A surface that mixes charged side chains with exposed hydrophobic ones poses a double problem. A binder must cover the greasy parts while giving a partner to each polar group that it takes away from water. The bacterial cell shape protein CcmA presents such a site, where strands and their connecting loops place glutamate, aspartate and arginine beside isoleucine and tyrosine.

The target sequence is: MFNKDEKIKIKDAETIIGPSVKVKGEFNGQGDIIIEGIFEGTLKTANALYVGDKAKVKADIEAKDARVGGEIIGNLKLRGYLEIGPVAKIFGDIEATSLSVAQGAIINGDIKMSHEKQPAAKNGKADETNE

The binder is a nanobody, which starts as: EVQLVESGGGLVQPGGSLTLSCAASGFRFSYYSMAWYRQAPGKKRELVAGINSYGVTKYMDSVKGRFTISRDNAKNSVYLQMNSLRAEDTAVYYCAAAPTGSFRPDYWGQGTLVTVSS

Structure prediction before any mutation:
Amino acid sequence: MFNKDEKIKIKDAETIIGPSVKVKGEFNGQGDIIIEGIFEGTLKTANALYVGDKAKVKADIEAKDARVGGEIIGNLKLRGYLEIGPVAKIFGDIEATSLSVAQGAIINGDIKMSHEKQPAAKNGKADETNE
Amino acid sequence: EVQLVESGGGLVQPGGSLTLSCAASGFRFSYYSMAWYRQAPGKKRELVAGINSYGVTKYMDSVKGRFTISRDNAKNSVYLQMNSLRAEDTAVYYCAAAPTGSFRPDYWGQGTLVTVSS
Repeated sequence: MFNKDEKIKIKDAETIIGPSVKVKGEFNGQGDIIIEGIFEGTLKTANALYVGDKAKVKADIEAKDARVGGEIIGNLKLRGYLEIGPVAKIFGDIEATSLSVAQGAIINGDIKMSHEKQPAAKNGKADETNE
Repeated sequence: EVQLVESGGGLVQPGGSLTLSCAASGFRFSYYSMAWYRQAPGKKRELVAGINSYGVTKYMDSVKGRFTISRDNAKNSVYLQMNSLRAEDTAVYYCAAAPTGSFRPDYWGQGTLVTVSS
């Protein structure tokens, strides 16, 4: 619980779920989210998601960018960059503009790399000229 | 409050070496990608080297083999070892922090000047 601070101007992290915390539900945010514990459900942010090395996330995820060090069961739909750490385990499909995978990561699912244009799951053609 | 404080810039002769340091505070440093950018007079700011939160590095082509980026998460610091310096390396060097290695850093230092001249 926040203590009457000026939280609206803090952009380093809007939400931190600590390593001993379990959360179930739907989260929609605008800022950075750090998950070091357990999350189940749906997770959306307009900005970056950080999943710690010991975190476990069973959720469908939408974010701009993500850094994943722990376990994810579910689909990641990112508008930007995904970093995957050496002990990460991802079971589900990934959509991102670019990807960095450390040696040792386990990824089991389809990977779709979006064009530099807006990421879209639409037929793979996202320019002005439709064929 | 986020702070990135660069140090180690100065005047050096061609072929010389410098080590730049950047001390970071006010954010979870170990989750961020760190980078060095530079800007010469009249030119656009350009990425020199980056290092993501897992230690994976990238370099612009003109500095490969001469510059080495590193980080120390225990000291919240990132470094740029610059060897075999050339006149075209003259620029203000900026430390930058980005959430996941994105091309758009959230935070910038004030810069440290490196001048390579005989």

Residues are numbered sequentially along each chain, not by an antibody scheme, and CDR1, CDR2 and CDR3 are the nanobody's binding loops. All structures and effects on binding described here are computed predictions, not laboratory measurements. Each step makes a swap in the best design so far, called the parent sequence, and is judged against it.

What happens when p.Thr100Tyr puts a phenol ring into CDR3? The variant comes out behind in the prediction. The binder's threonine rests against target Tyr50, Asp65 and Arg67, whereas the tyrosine version has no reliable modelled position on the target. The ring may be too bulky for this spot, and threonine stays.

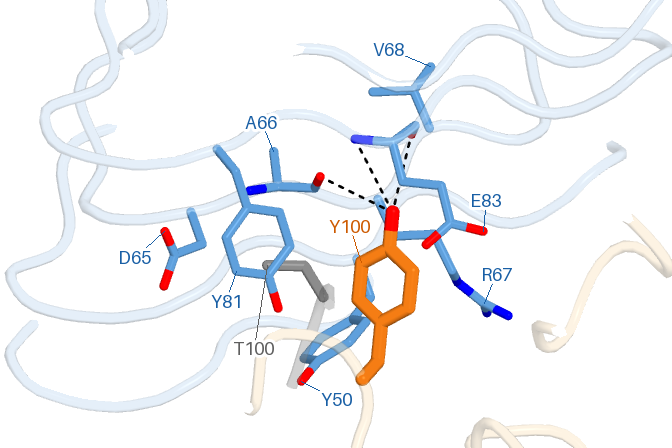
The p.Thr100Tyr swap, with the old side chain in gray, the new one in orange and target residues, including Tyr50, Asp65 and Arg67, in blue. In every panel, a dashed line is a polar contact in that particular model; the text follows the consensus of the predictions, so the two can differ.

How does a small, charged residue fare there, as in p.Thr100Asp? It too gives a poorer predicted binder, with no dependable complex to inspect. Among threonine's target neighbors, Arg67 could attract a carboxylate, but Asp65 would repel it and Tyr50 might screen it from water. A nearby positive charge does not guarantee a useful salt bridge.

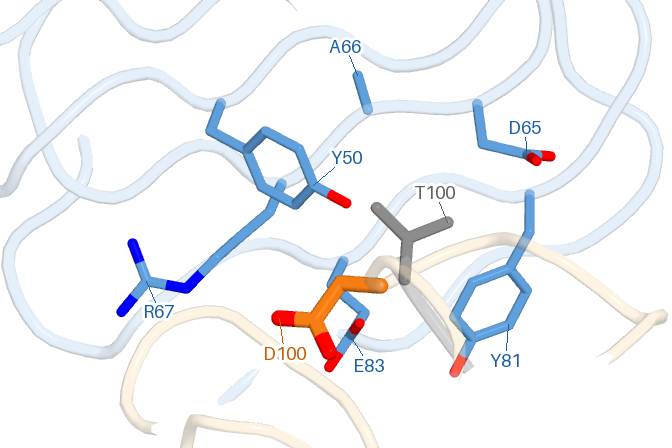
The p.Thr100Asp variant laid onto the earlier pose, beside target Tyr50, Asp65 and Arg67.

What does p.Tyr54Ala do in CDR2? The calculation disfavors it. Binder Tyr54 lies against target Arg67, Ile84, Gly85 and Pro86, and hydrogen bonds to Arg67 and the backbone of Val68 and Gly69. The alanine variant cannot be placed with confidence, plausibly because a methyl group covers so little of that patch.

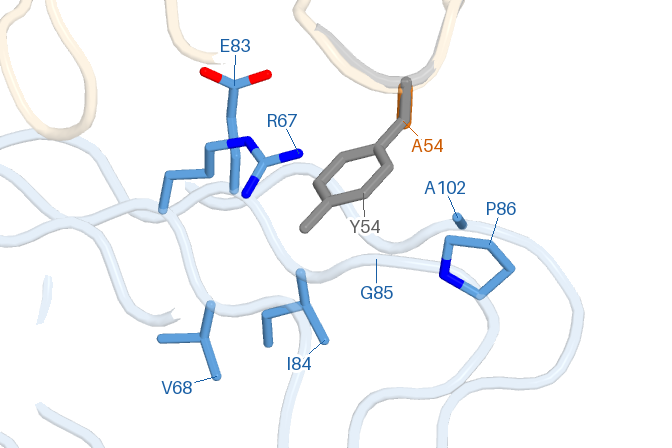
The p.Tyr54Ala variant laid onto the earlier pose, near target Arg67, Ile84 and Pro86.

Can histidine stand in for asparagine in CDR2, through p.Asn52His? This variant is predicted to bind more weakly. The amide of binder Asn52 hydrogen bonds to target Glu83 and Ser100, and no convincing arrangement emerges once it is replaced. Histidine can also donate and accept hydrogen bonds, so its larger size or different geometry may be the obstacle.

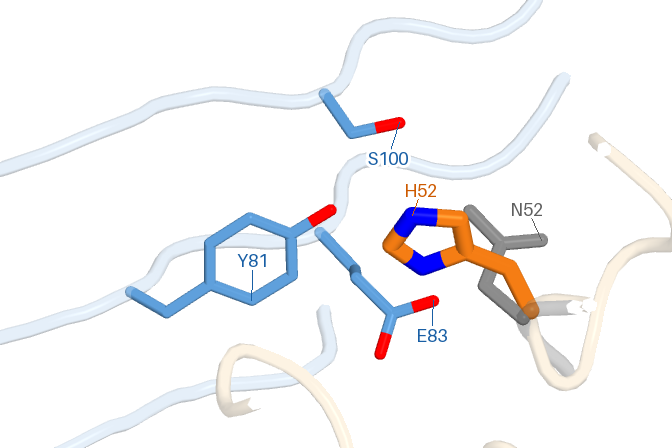
The p.Asn52His variant laid onto the earlier pose, with target Tyr81, Glu83 and Ser100.

What follows from removing the hydroxyl next door, with p.Ser53Ala? The design falls behind the parent sequence in the prediction. Binder Ser53 hydrogen bonds to target Arg67 through its side chain and to Glu83 through its backbone. The variant's placement is uncertain, but alanine cannot make the side-chain bond, which is a likely cost.

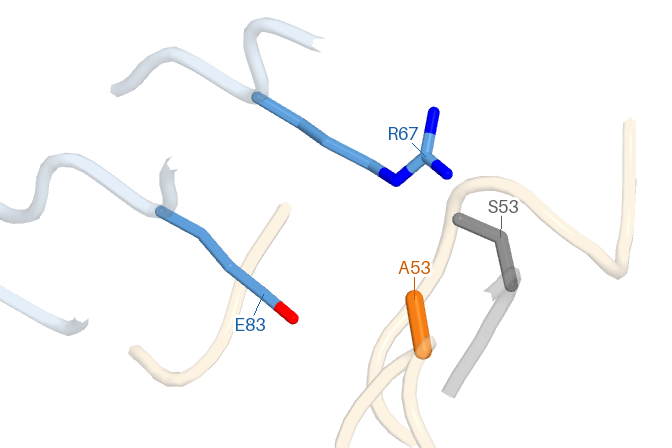
The p.Ser53Ala swap beside target Arg67 and Glu83.

How does p.Ser102Arg affect a CDR3 position with no steady target contact? It yields a poorer predicted binder. Arginine could in principle reach acidic groups on the target, yet no trustworthy complex results. With no lasting serine contact to lose, the contacts leave this outcome unexplained.

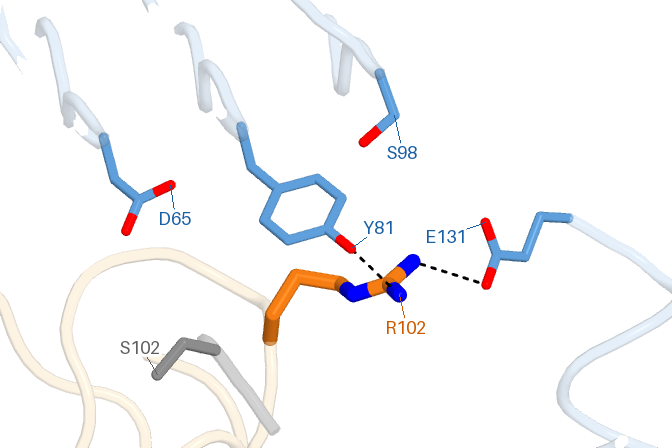
The p.Ser102Arg swap with target Asp65, Tyr81 and Ser98.

Does CDR1 suit a larger aromatic ring, as in p.Tyr31Trp? The swap is disfavored by the calculation. Binder Tyr31 nestles against target Ile34, Tyr50 and Arg67 while hydrogen bonding to Glu36. Tryptophan is wider and lacks the hydroxyl, which may explain why the variant has no clear docking position. The starting design remains the parent sequence.

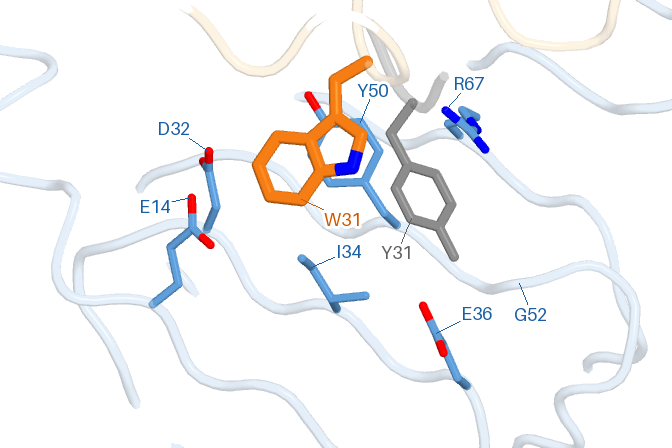
The p.Tyr31Trp swap among target Ile34, Glu36, Tyr50 and Arg67.

What if CDR2 keeps its ring but loses the ring's hydroxyl, through p.Tyr54Phe? The variant comes out ahead in the prediction. Tyrosine's hydrogen bonds disappear, but phenylalanine still meets target Arg67, Ile84, Gly85 and Pro86, and now also presses against Val68, Gly69 and Glu83. Perhaps the hydroxyl's bonds do not repay the cost of taking it out of water, and the plain ring seats more comfortably. Phe54 enters the parent sequence.

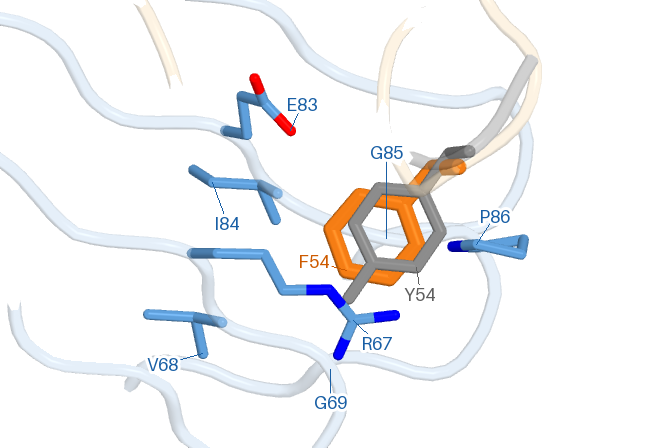
The p.Tyr54Phe swap with target Arg67, Val68, Gly69, Ile84 and Pro86.

What comes of trading a CDR3 ring for a small polar group, with p.Phe103Ser? The result is a better predicted binder, and the swap is carried forward. Binder Phe103 leans on target Tyr81, whereas serine makes no persistent contact at this stage. Elsewhere, binder Ser53 gains a backbone hydrogen bond to target Glu83, one also seen in the starting design. Removing the ring may let the other loops settle better.

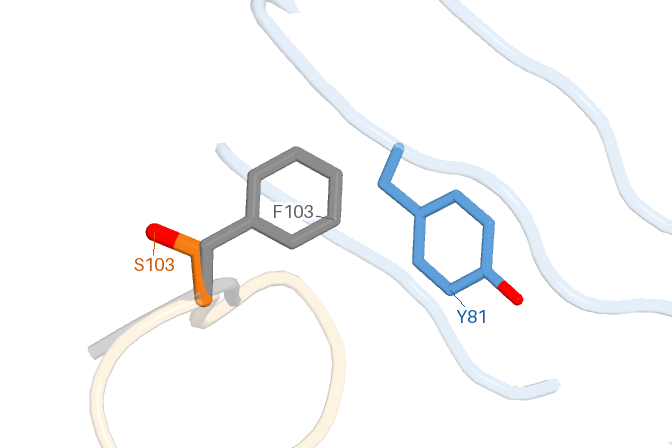
The p.Phe103Ser swap next to target Tyr81.

Is an aliphatic side chain equivalent to the CDR2 ring, as in p.Phe54Leu? The variant is predicted to bind far more weakly. Phenylalanine spans the target patch from Arg67 to Pro86, while leucine leaves the complex poorly defined. Together with the alanine result, this suggests a need for a broad, flat ring, which can lie against both arginine and the peptide backbone.

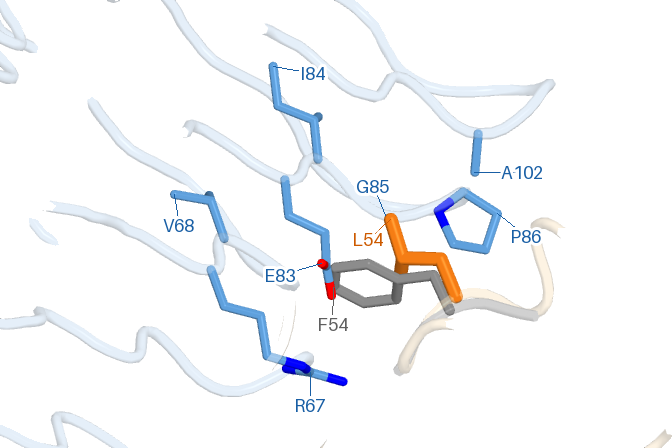
The p.Phe54Leu variant laid onto the earlier pose, near target Arg67, Gly85 and Pro86.

How does a positive charge in CDR1, p.Tyr31Arg, compare? It lands far behind in the prediction, without a credible bound arrangement. Arginine might pair with target Glu36, tyrosine's hydrogen bond partner. However, it gives up the ring that covers target Ile34 and Tyr50 and would bring a like charge near Arg67, either of which could account for the loss.

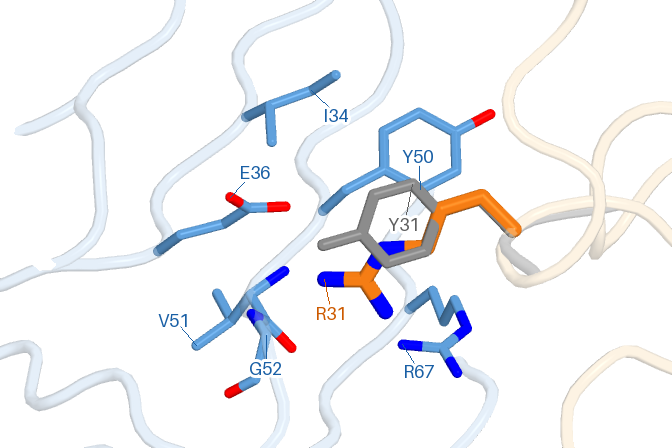
The p.Tyr31Arg variant laid onto the earlier pose, with target Ile34, Glu36 and Arg67.

What does a ring without a hydroxyl do in CDR3, through p.Thr100Phe? The calculation disfavors it. In this parent sequence, threonine touches target Tyr50, Arg67 and Tyr81. Phenylalanine keeps these and adds Ala48, Asp65, Ala66 and Glu83, but the nanobody shifts. Binder Asn52 loses its hydrogen bond to target Ser100, and binder Ser53 its backbone bond to target Glu83. Wider local contact seems to come at the expense of the fit elsewhere.

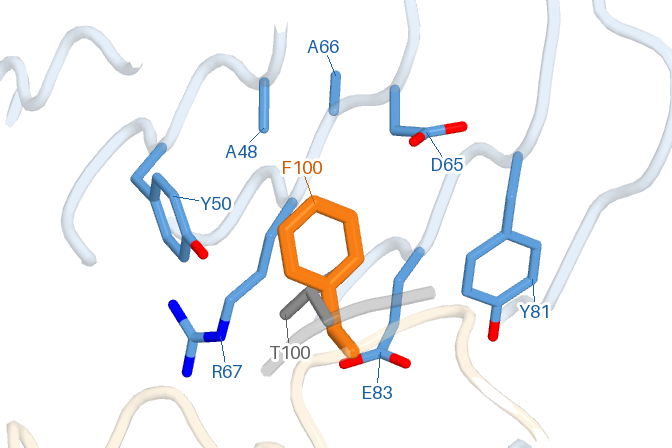
The p.Thr100Phe swap among target Ala48, Tyr50, Arg67 and Tyr81.

How does CDR2 respond to the added bulk of p.Ser53Tyr? The design becomes a much poorer predicted binder. The binder's serine now hydrogen bonds to both target Arg67 and Glu83, and the tyrosine version cannot be reliably positioned. Since alanine also loses ground, the position appears to call for a hydroxyl on a short side chain.

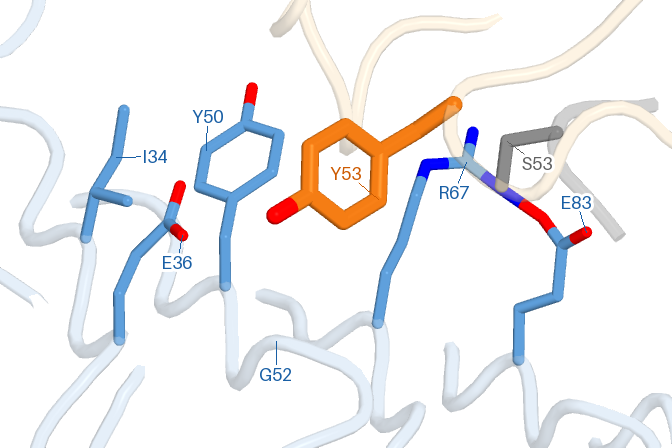
The p.Ser53Tyr swap with target Tyr50, Arg67 and Glu83.

What about a smaller ring in CDR1, p.Tyr31His? Binding is predicted to be weaker. Histidine preserves the contacts with target Ile34, Tyr50 and Arg67, but the hydrogen bond to Glu36 is gone, probably because the side chain is too short. Read alongside tryptophan and arginine, this points to tyrosine's particular combination of ring shape and hydroxyl reach.

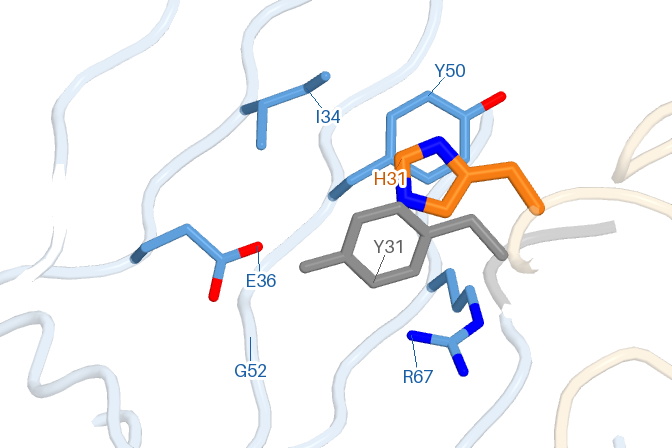
The p.Tyr31His swap beside target Ile34, Glu36 and Tyr50.

What is the effect of making the CDR2 amide a hydrocarbon, with p.Asn52Ile? The calculation strongly disfavors it and offers no well-defined complex. Here binder Asn52 sits against target Glu83 and hydrogen bonds to Ser100. Isoleucine cannot make that bond and would put a greasy branch near a carboxylate. With histidine also behind, a compact polar group seems the best match.

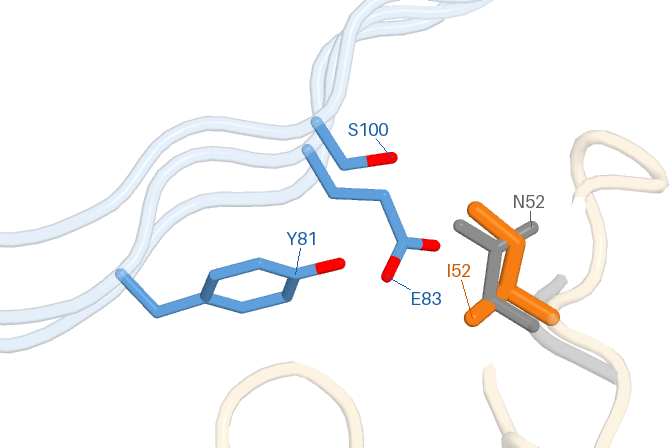
The p.Asn52Ile variant laid onto the earlier pose, near target Glu83 and Ser100.

What happens when a CDR3 glycine acquires a side chain, through p.Gly101Leu? The variant is predicted to bind more tightly and becomes the parent sequence. Glycine only grazes target Asp65 and Tyr81, whereas Leu101 makes a backbone hydrogen bond to Glu83, as glycine does in the starting design. The nanobody shifts, bringing its Arg28 against target Ile16 and its Tyr31 against target Glu36 and Gly52. In exchange, binder Asn52 loses its bond to target Ser100, and binder Ser53 loses its packing against target Arg67 and its backbone bond to Glu83. Leucine may act by restricting the loop's shape, since its side chain shows no packing of its own against the target.

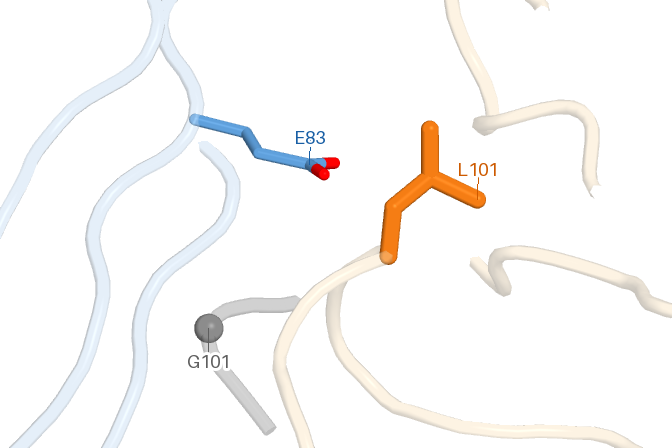
The p.Gly101Leu swap near target Glu83, with the old binder laid onto the new pose.

Does p.Thr100Phe behave differently with leucine beside it? It again comes out behind in the prediction. Threonine now rests on target Tyr81 and Glu83, and the ring extends this to Ala48, Tyr50, Asp65, Ala66 and Arg67. Binder Ser53 and Val56 also pick up contacts with target Arg67 and Ala102, respectively. However, the CDR1 contacts gained in the previous step vanish, suggesting once more that the ring is accommodated at another loop's expense.

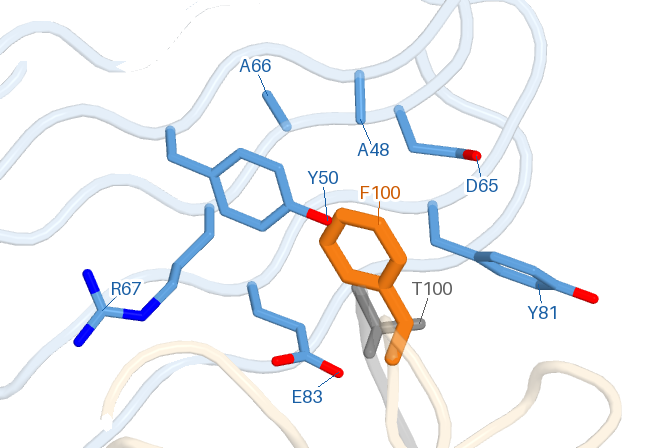
The p.Thr100Phe swap in the Leu101 binder, with target Tyr50, Asp65, Tyr81 and Glu83.

And how does p.Thr100Tyr fare in this parent sequence? It is predicted to bind far more weakly. Threonine's fit against target Tyr81 and Glu83 gives way to a complex too uncertain to interpret. The hydroxyl may add a polar burden to a ring that is already awkward here, and threonine is retained.

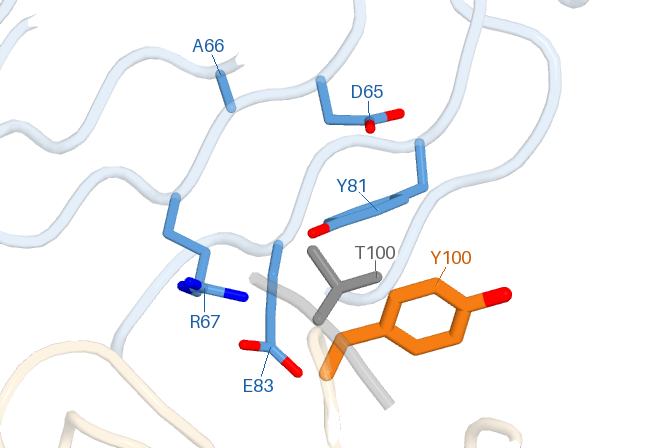
The p.Thr100Tyr swap in the Leu101 binder, with target Arg67, Tyr81 and Glu83.

The best design overall carries p.Tyr54Phe + p.Gly101Leu + p.Phe103Ser. It comes out far ahead of the start in the prediction, although confidence in its modelled interface is only moderate.

Its sequence is: EVQLVESGGGLVQPGGSLTLSCAASGFRFSYYSMAWYRQAPGKKRELVAGINSFGVTKYMDSVKGRFTISRDNAKNSVYLQMNSLRAEDTAVYYCAAAPTLSSRPDYWGQGTLVTVSS

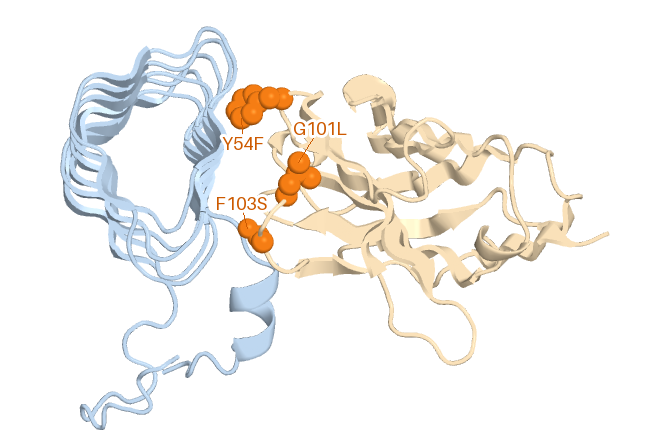
The whole final complex, with the target in pale blue, the binder in pale orange and the side chains changed from the start as orange spheres.

For this face of CcmA, the predictions favor a binder with two distinct aromatic anchors. At binder position 31, tyrosine covers target Ile34, Tyr50 and Arg67 and reaches Glu36 with its hydroxyl. At binder position 54, plain phenylalanine suits the patch around target Arg67, Ile84, Gly85 and Pro86. Small polar residues are preferred opposite the central charges, with binder Asn52 bonding to target Glu83 and binder Ser53 to target Arg67. Modelled salt bridges also join binder Arg28 to target Glu36 and binder Asp106 to target Lys11, though no swap tests them.

In CDR3, the predictions favor compact threonine at 100, leucine over glycine at 101, and serines at 102 and 103, which in the best design meet target Tyr81 and Asp65, respectively. They argue against rings at binder positions 53, 100 and 103, against the charges tried at 31, 100 and 102, and against giving up the amide at 52 or the ring at 54. Above all, they favor side chains that let the three loops fit together over those that merely touch more of the target.